A single tyrosine, the only one in its chain, lies on a strand of our target beside a short threonine-leucine-glycine loop. The target is a secretion system C-terminal sorting domain-containing protein, or perhaps one domain of it, from unclassified Bacteroidota, and the binder is a nanobody. Every structure and outcome here is computed, with nothing measured.

Target: MALSPNPALNVVKVLNAQEVERVVFYDTLGRKLASFTQDFETLEISNLPKGILLVEIGTLQGQTEIFKLLKI

Starting nanobody: QVQLVESGGGLVQPGGSLRLSCAASGSVSSFFLMGWYRQAPGEQRESVASMLSDGDAYYADSVKGRFTISRDNAKNTVALQMNSLKPEDTAVYYCHARILVRGRYEDYWGQGTQVTVSS

Predicted structure:
């Protein structure tokens, strides 16, 4: 699984993840910023703070991965 | 089942140092993030420092250059070295971990340890 684009301005999508059930954004101190349960091709992040974001992606099969995303 | 136990709090004069430690029962190798929060009386709990599973560390602006978070994998501990302490650092400090459990990250908290900076 991957996120595109990175860096991201307003919108990001999850690549190669057909069974994504959730995407959660955190700041680097672990505070939750946003949570998504649908529309994983168009995650709207314009309201999130600039800088490094931590992105949790979970699948229906129980896989969970963490990504760093640079928000600009 | 994960439990977090803090130690190392106490009373110190301004300019002094303390080292907090947090011991985790269970495996912390599956954590996404471990860190420290603090809460002063009448204030909201605020994040102080965090360490990701890859070893990258991040700090609140108010503590940058004074506090250092570190991890000891052999002892399943995370520590917070607090230098140049100020009265405004007075708070209860909580260990926090976000750990993968059954495909979801869950938050775990310690009981807290008091840090008092006063002359």
């Amino acid at each position: 699984m991957a996120l595109s684009p990175n860096p991201a301005l307003n919108v990001v999508k999850v690549l190669n993840a057909q069974e994504v059930e959730r995407v959660v954004f955190y700041d680097t101190l672990g505070r939750k910023l946003a949570s998504f349960t649908q529309d994983f091709e168009t995650l709207e992040i314009s309201n999130l703070p600039k800088g490094i974001l931590l992105v949790e992606i979970g699948t229906l099969q129980g896989q969970t991965e963490i990504f760093k995303l640079l928000k600009i | 089942q994960v439990q977090l136990v803090e130690s190392g709090g106490g009373l110190v004069q301004p300019g002094g140092s303390l080292r907090l430690s947090c011991a985790a029962s269970g495996s912390v190798s599956s954590f996404f993030l471990m860190g420290w929060y603090r809460q002063a009386p009448g204030e909201q709990r605020e994040s102080v420092a965090s360490m990701l599973s890859d070893g990258d560390a991040y700090y609140a602006d108010s503590v940058k250059g004074r506090f250092t978070i570190s991890r000891d994998n052999a002892k399943n501990t995370v520590a917070l070295q607090m230098n140049s302490l100020k009265p405004e650092d007075t708070a209860v400090y909580y260990c926090h971990a976000r750990i993968l459990v059954r495909g979801r990250y869950e938050d775990y908290w310690g009981q807290g340890t008091q840090v008092t900076v006063s002359s």

Numbering runs sequentially along each chain, without an antibody scheme. The nanobody's CDR1 covers that tyrosine, target Y26, while CDR2 meets the target's T28–G30 loop and K68, and CDR3 lies across the strands bearing target R22, E56 and T64. All mutations are in the nanobody, each made on the best version so far, the working design.

The first design is Y58I, in CDR2, where the tyrosine rests against target T28. It is predicted to impair binding. No reliable pose emerges, perhaps because a shorter, branched side chain cannot replace the ring's flat surface.

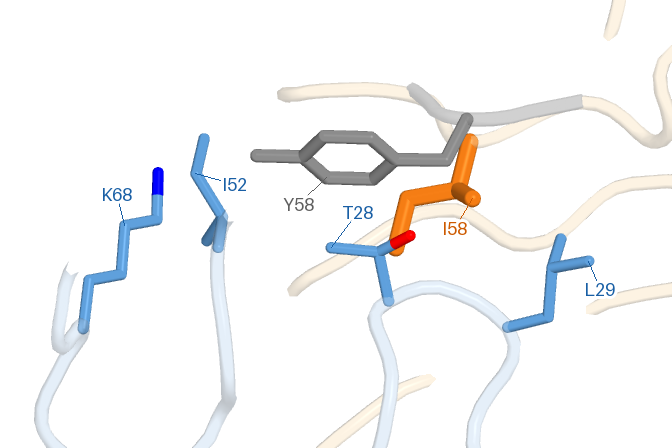
Y58I laid onto the earlier pose near target T28, L29, I52 and K68, with the old side chain gray, the new one orange and the target blue. In every panel, a dashed line is a polar contact in that particular model; the text follows the consensus of the predictions, so the two can differ.

R98G and L100V come together in CDR3. R98 lies against target Y26 and hydrogen-bonds to the target's G30 backbone, while L100 touches target T64. Predicted affinity is lower, and the binder's placement is uncertain. Both mutations remove side-chain atoms from the interface, so either could be responsible.

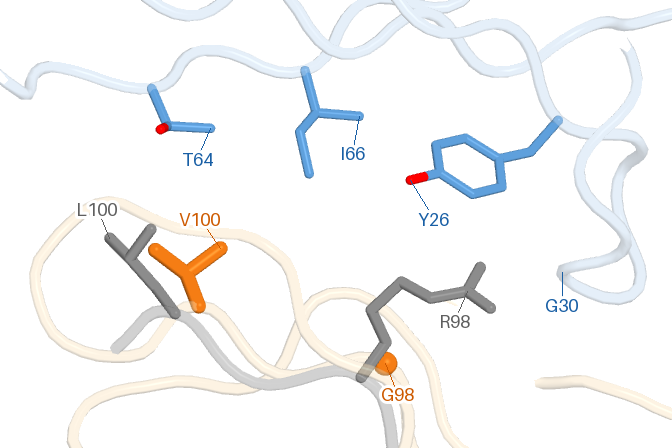
R98G and L100V with target Y26, G30, T64 and I66.

S50L replaces a CDR2 serine that hydrogen-bonds to the backbone of target T28 and nestles against target L29. This is expected to be a weaker binder, with no dependable pose. Leucine has no hydroxyl for that bond and may crowd the loop.

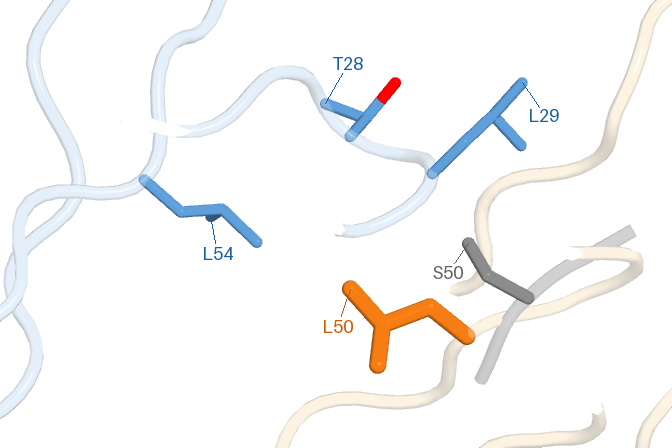
S50L beside target T28, L29 and L54.

In CDR1, F32 covers target Y26, L54 and I66. The mutation F32D is inferior by the score and leaves the complex poorly defined. Burying a carboxylate against this hydrophobic patch would probably be costly, as would losing the ring.

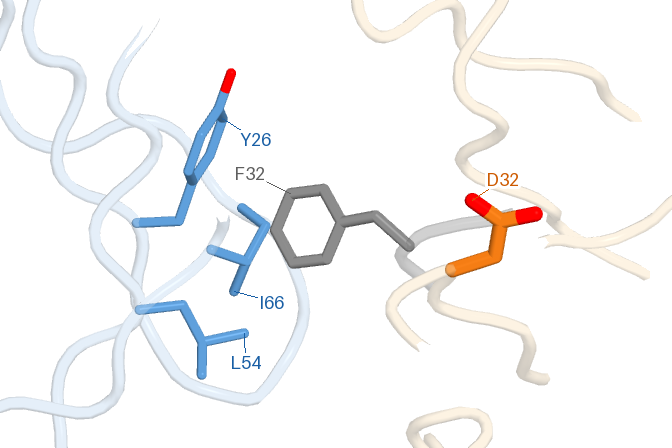
F32D facing target Y26, L54 and I66.

Y58E puts an acid in place of the ring on target T28. Predicted affinity drops, and the model cannot settle on a pose. With both a hydrophobic and a charged replacement faring worse, the tyrosine's shape may be what counts.

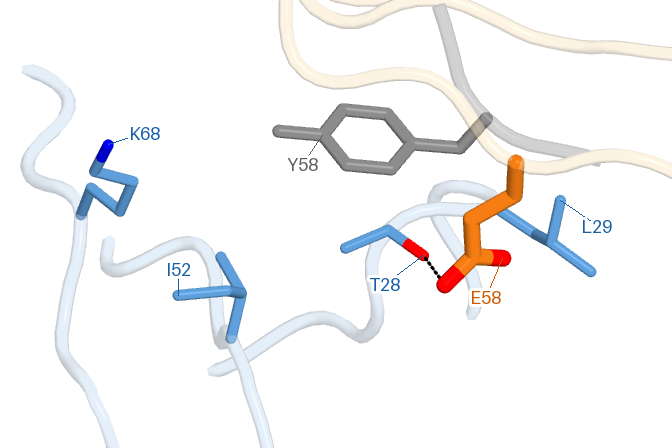
Y58E near target T28, L29, I52 and K68.

The next design combines S50E and Y58E, changing the serine bonded to target T28's backbone and the ring against that same threonine. The pair is predicted to impair binding and gives no trustworthy pose. Y58E already does this alone, so we learn little about S50E.

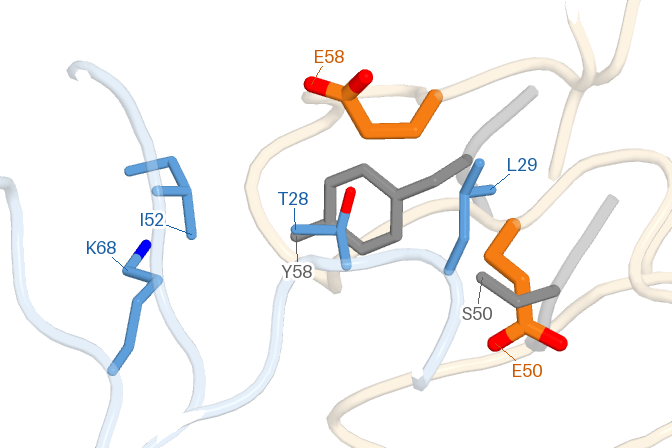
S50E and Y58E with target T28, L29, I52 and K68.

R104S and Y105T alter CDR3. R104 forms a salt bridge with target E21 but also presses against the like-charged target R22, and Y105 spreads over target E56, T64 and I66. Predicted affinity is higher, and this becomes the working design. S104 only grazes target R22 and T64, while T105 stays against target E56. Nearby, the binder's L100 reaches target I66, and its G103 trades a hydrogen bond to target T64 for one to the target's G62 backbone. Relieved repulsion or a closer-fitting loop could explain the gain, but neither mutation is isolated.

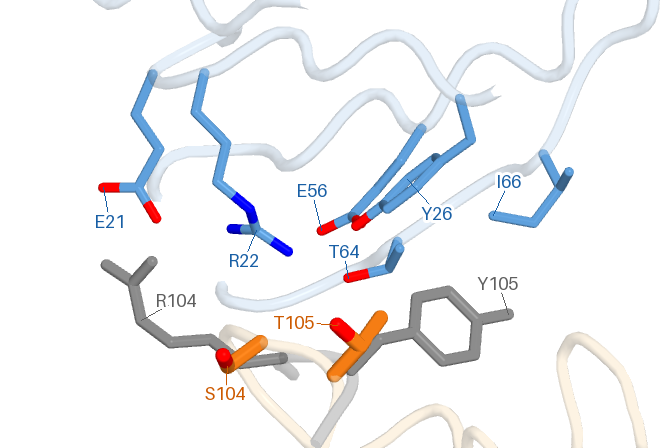
R104S and Y105T among target E21, R22, Y26, E56, T64 and I66.

D56I removes a CDR2 aspartate salt-bridged to target K68, and its companion R98L replaces the arginine on target Y26 and G30. The result is expected to be a much weaker binder. Its pose is unresolved, plausibly because neither hydrophobic newcomer can make the polar bond of the residue it replaces.

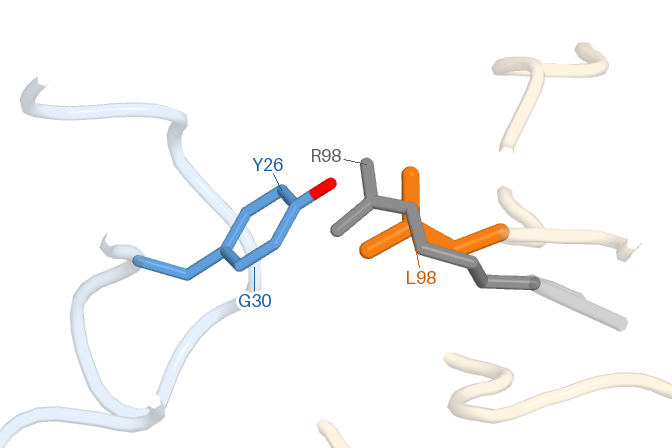
R98L, one of the pair, with target Y26 and G30.

Y58M and Y59R change neighbors in CDR2, the first lying on target T28 and the second just brushing target L29. Predicted affinity falls sharply, with no convincing pose. That fits a preference for the ring at 58, though the added arginine may contribute.

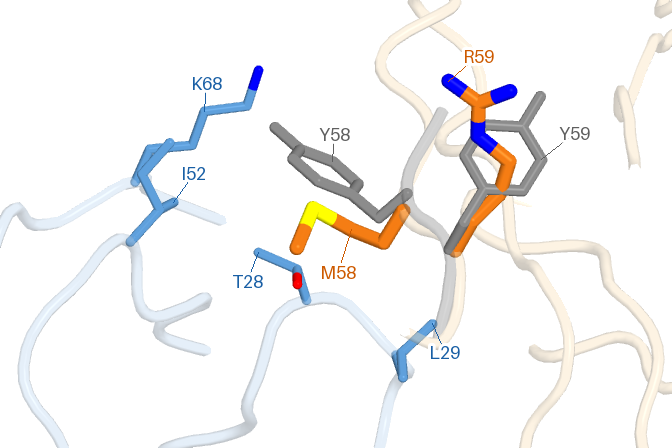
Y58M and Y59R laid onto the earlier pose near target T28, L29, I52 and K68.

D56S with R98L revisits the salt bridge to target K68 and the arginine over target Y26 and G30. This design is inferior by the score. The binder's S56 and Y58 hydrogen-bond to target K68, and L98 lies against target Y26 and G30 without the backbone bond. Binder S47 and G103 also lose their bonds to the target's L29 and G62 backbones. Serine's polarity may explain why the loss is milder than with D56I.

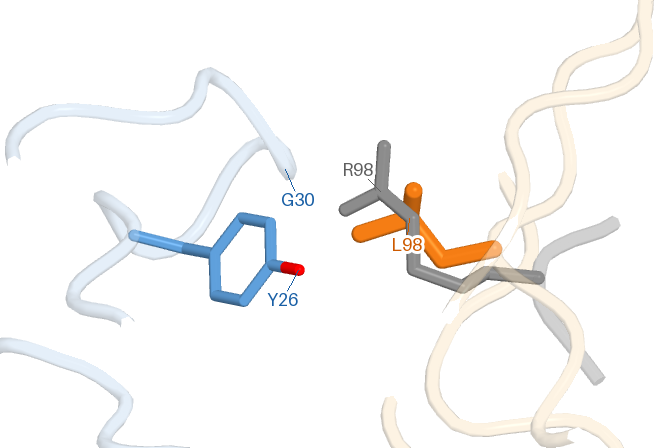
R98L, from the D56S pairing, beside target Y26 and G30.

R98L alone tests the arginine's hold on target Y26 and G30. It is predicted to impair binding. Leucine again touches both, and the same S47 and G103 bonds disappear. New contacts, from binder L33 to target G30, Y37 to the target's L29 backbone and G103 to target T64, do not make up the difference. Arginine probably suits this spot because it can both cover a ring and donate to a backbone carbonyl.

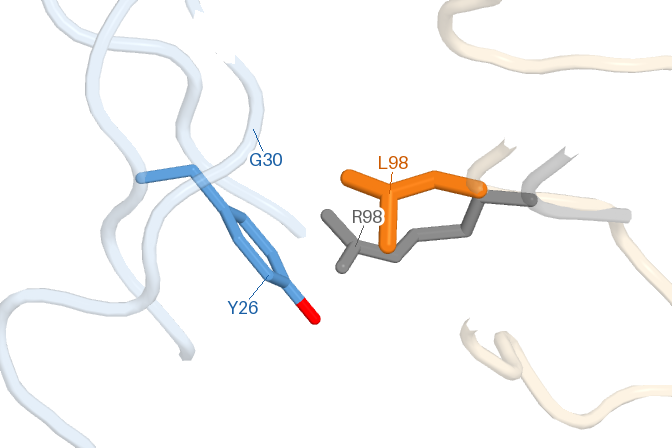
R98L on its own with target Y26 and G30.

D54Y swaps out the other CDR2 aspartate paired with target K68, while S104L enlarges the serine skimming target R22 and T64. Predicted affinity is far lower, and no clear binding mode appears. The lost charge, the added bulk or both could be the cause.

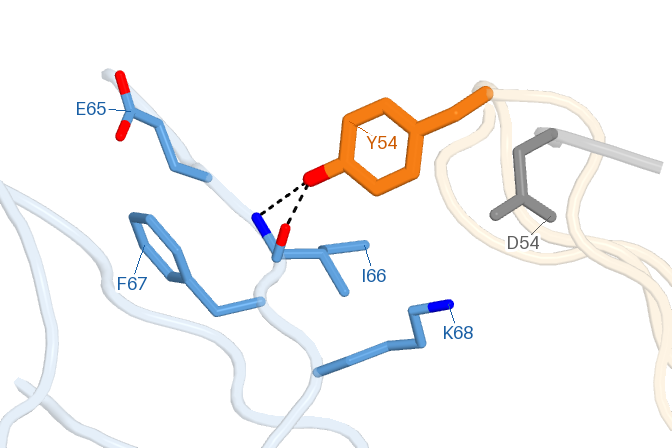
D54Y near target E65, I66, F67 and K68.

Next, R98L joins T105R, changing the arginine on target Y26 and G30 and the threonine against target E56. This is expected to be a far weaker binder, and its pose is doubtful. R98L alone costs less, suggesting that arginine at 105 adds to the loss despite the acid nearby.

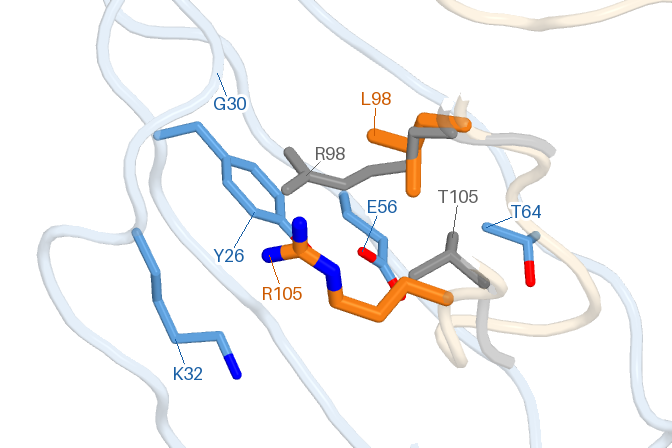
R98L and T105R laid onto the earlier pose with target Y26, G30, K32, E56 and T64.

L33M and M34R sit in CDR1, where L33 hardly reaches target G30 and M34 has no consistent target contact. Together they are predicted to improve binding, and both enter the working design. M33 settles against target G30 and L54, while R34 makes no lasting contact. Methionine's flexible reach may fill a gap, though an indirect effect of R34 remains possible.

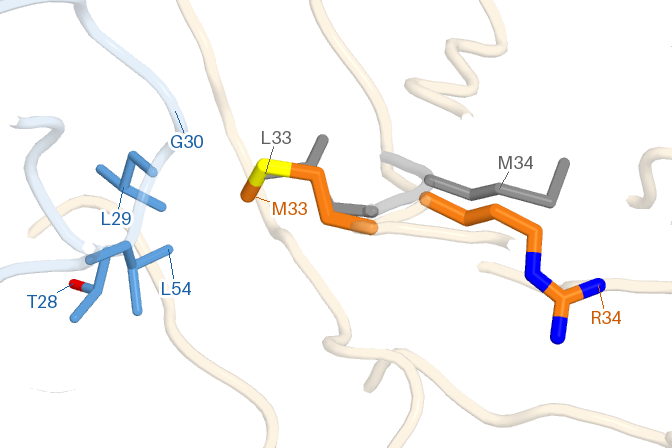
L33M and M34R near target T28, L29, G30 and L54.

R102L changes a CDR3 arginine that hydrogen-bonds to the backbone of target Q61 and leans on target G62. The design is superior by the score and is carried forward. Leucine keeps the G62 contact, and the backbones of binder V101 and G103 now bond to target T64. Binder S104 takes over from G103 in bonding to target R22. Giving up the arginine's tether may let the loop lie more snugly along the strand.

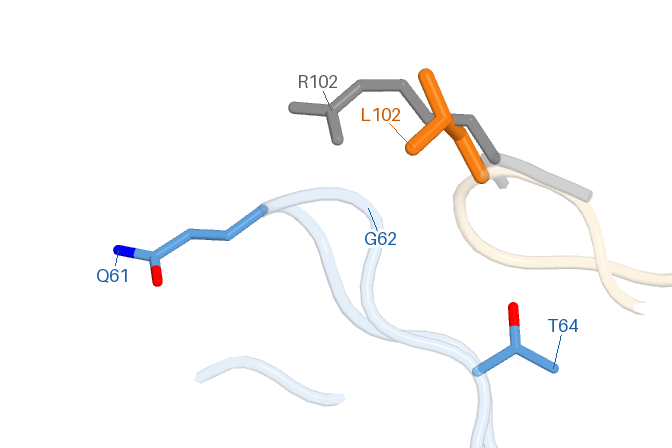
R102L with target Q61, G62 and T64.

S50K and T105N replace the serine bonded to target T28's backbone and the threonine that now hydrogen-bonds to target E56 as well as touching it. Predicted affinity is much lower, with no credible pose. Lysine may be too large beside the loop, like the other replacements at 50, but asparagine's share is unknown.

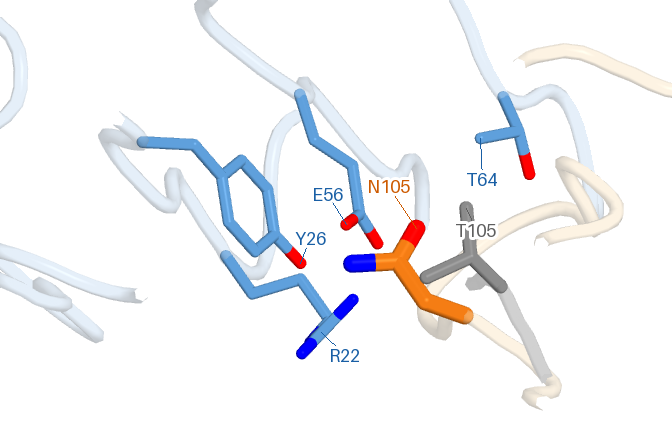
T105N, one of the pair, laid onto the earlier pose near target R22, Y26, E56 and T64.

F31Y adds a hydroxyl to a CDR1 ring with no stable target contact. It is predicted to impair binding severely. The tyrosine also stays clear of the target, yet CDR3 shifts: V101 and G103 lose their bonds to target T64, and G103 replaces S104 in bonding to target R22. The effect seems indirect, and the contacts do not explain how it arises.

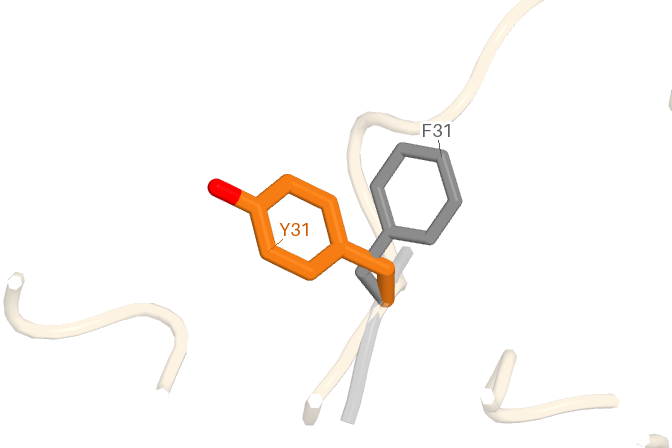
F31Y, with no target residue close enough to draw.

The best design overall carries L33M, M34R, R102L, R104S and Y105T. It has a confidently modelled interface and is expected to be a much stronger binder than the start.

Final nanobody: QVQLVESGGGLVQPGGSLRLSCAASGSVSSFFMRGWYRQAPGEQRESVASMLSDGDAYYADSVKGRFTISRDNAKNTVALQMNSLKPEDTAVYYCHARILVLGSTEDYWGQGTQVTVSS

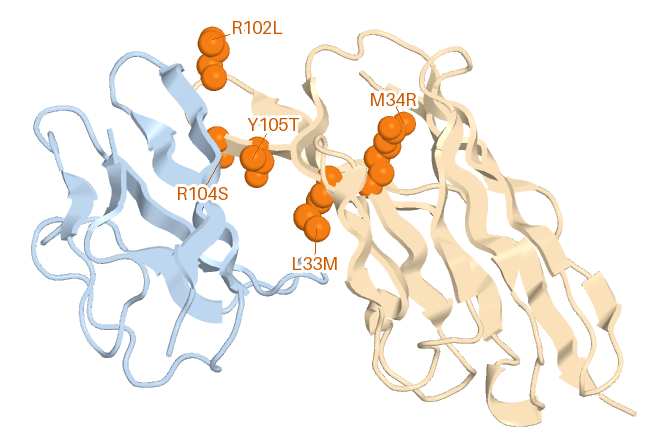
The final complex, with the target pale blue, the binder pale orange and the changed side chains as orange spheres.

For this target, the predictions favor an aromatic F32 over the target's Y26, L54 and I66 patch, with R98 covering target Y26 and bonding to the target's G30 backbone. Around the target's T28–G30 loop, they favor a small hydroxyl at binder position 50 and tyrosine at 58. Serine 47 also bonds to that loop, though it is never varied, and the gain from M33 is shared with R34. Aspartates at 54 and 56 appear to suit target K68, although both are only changed alongside other mutations.

In CDR3, the preferred arrangement is leucine at 102 and small polar residues at 104 and 105, with the backbone bonded to target G62 and T64 and the side chains meeting target R22 and E56. The predictions argue against an acid at 32, larger residues at 50, losing the ring at 58, leucine at 98 and even an extra hydroxyl at 31, which sits off the interface.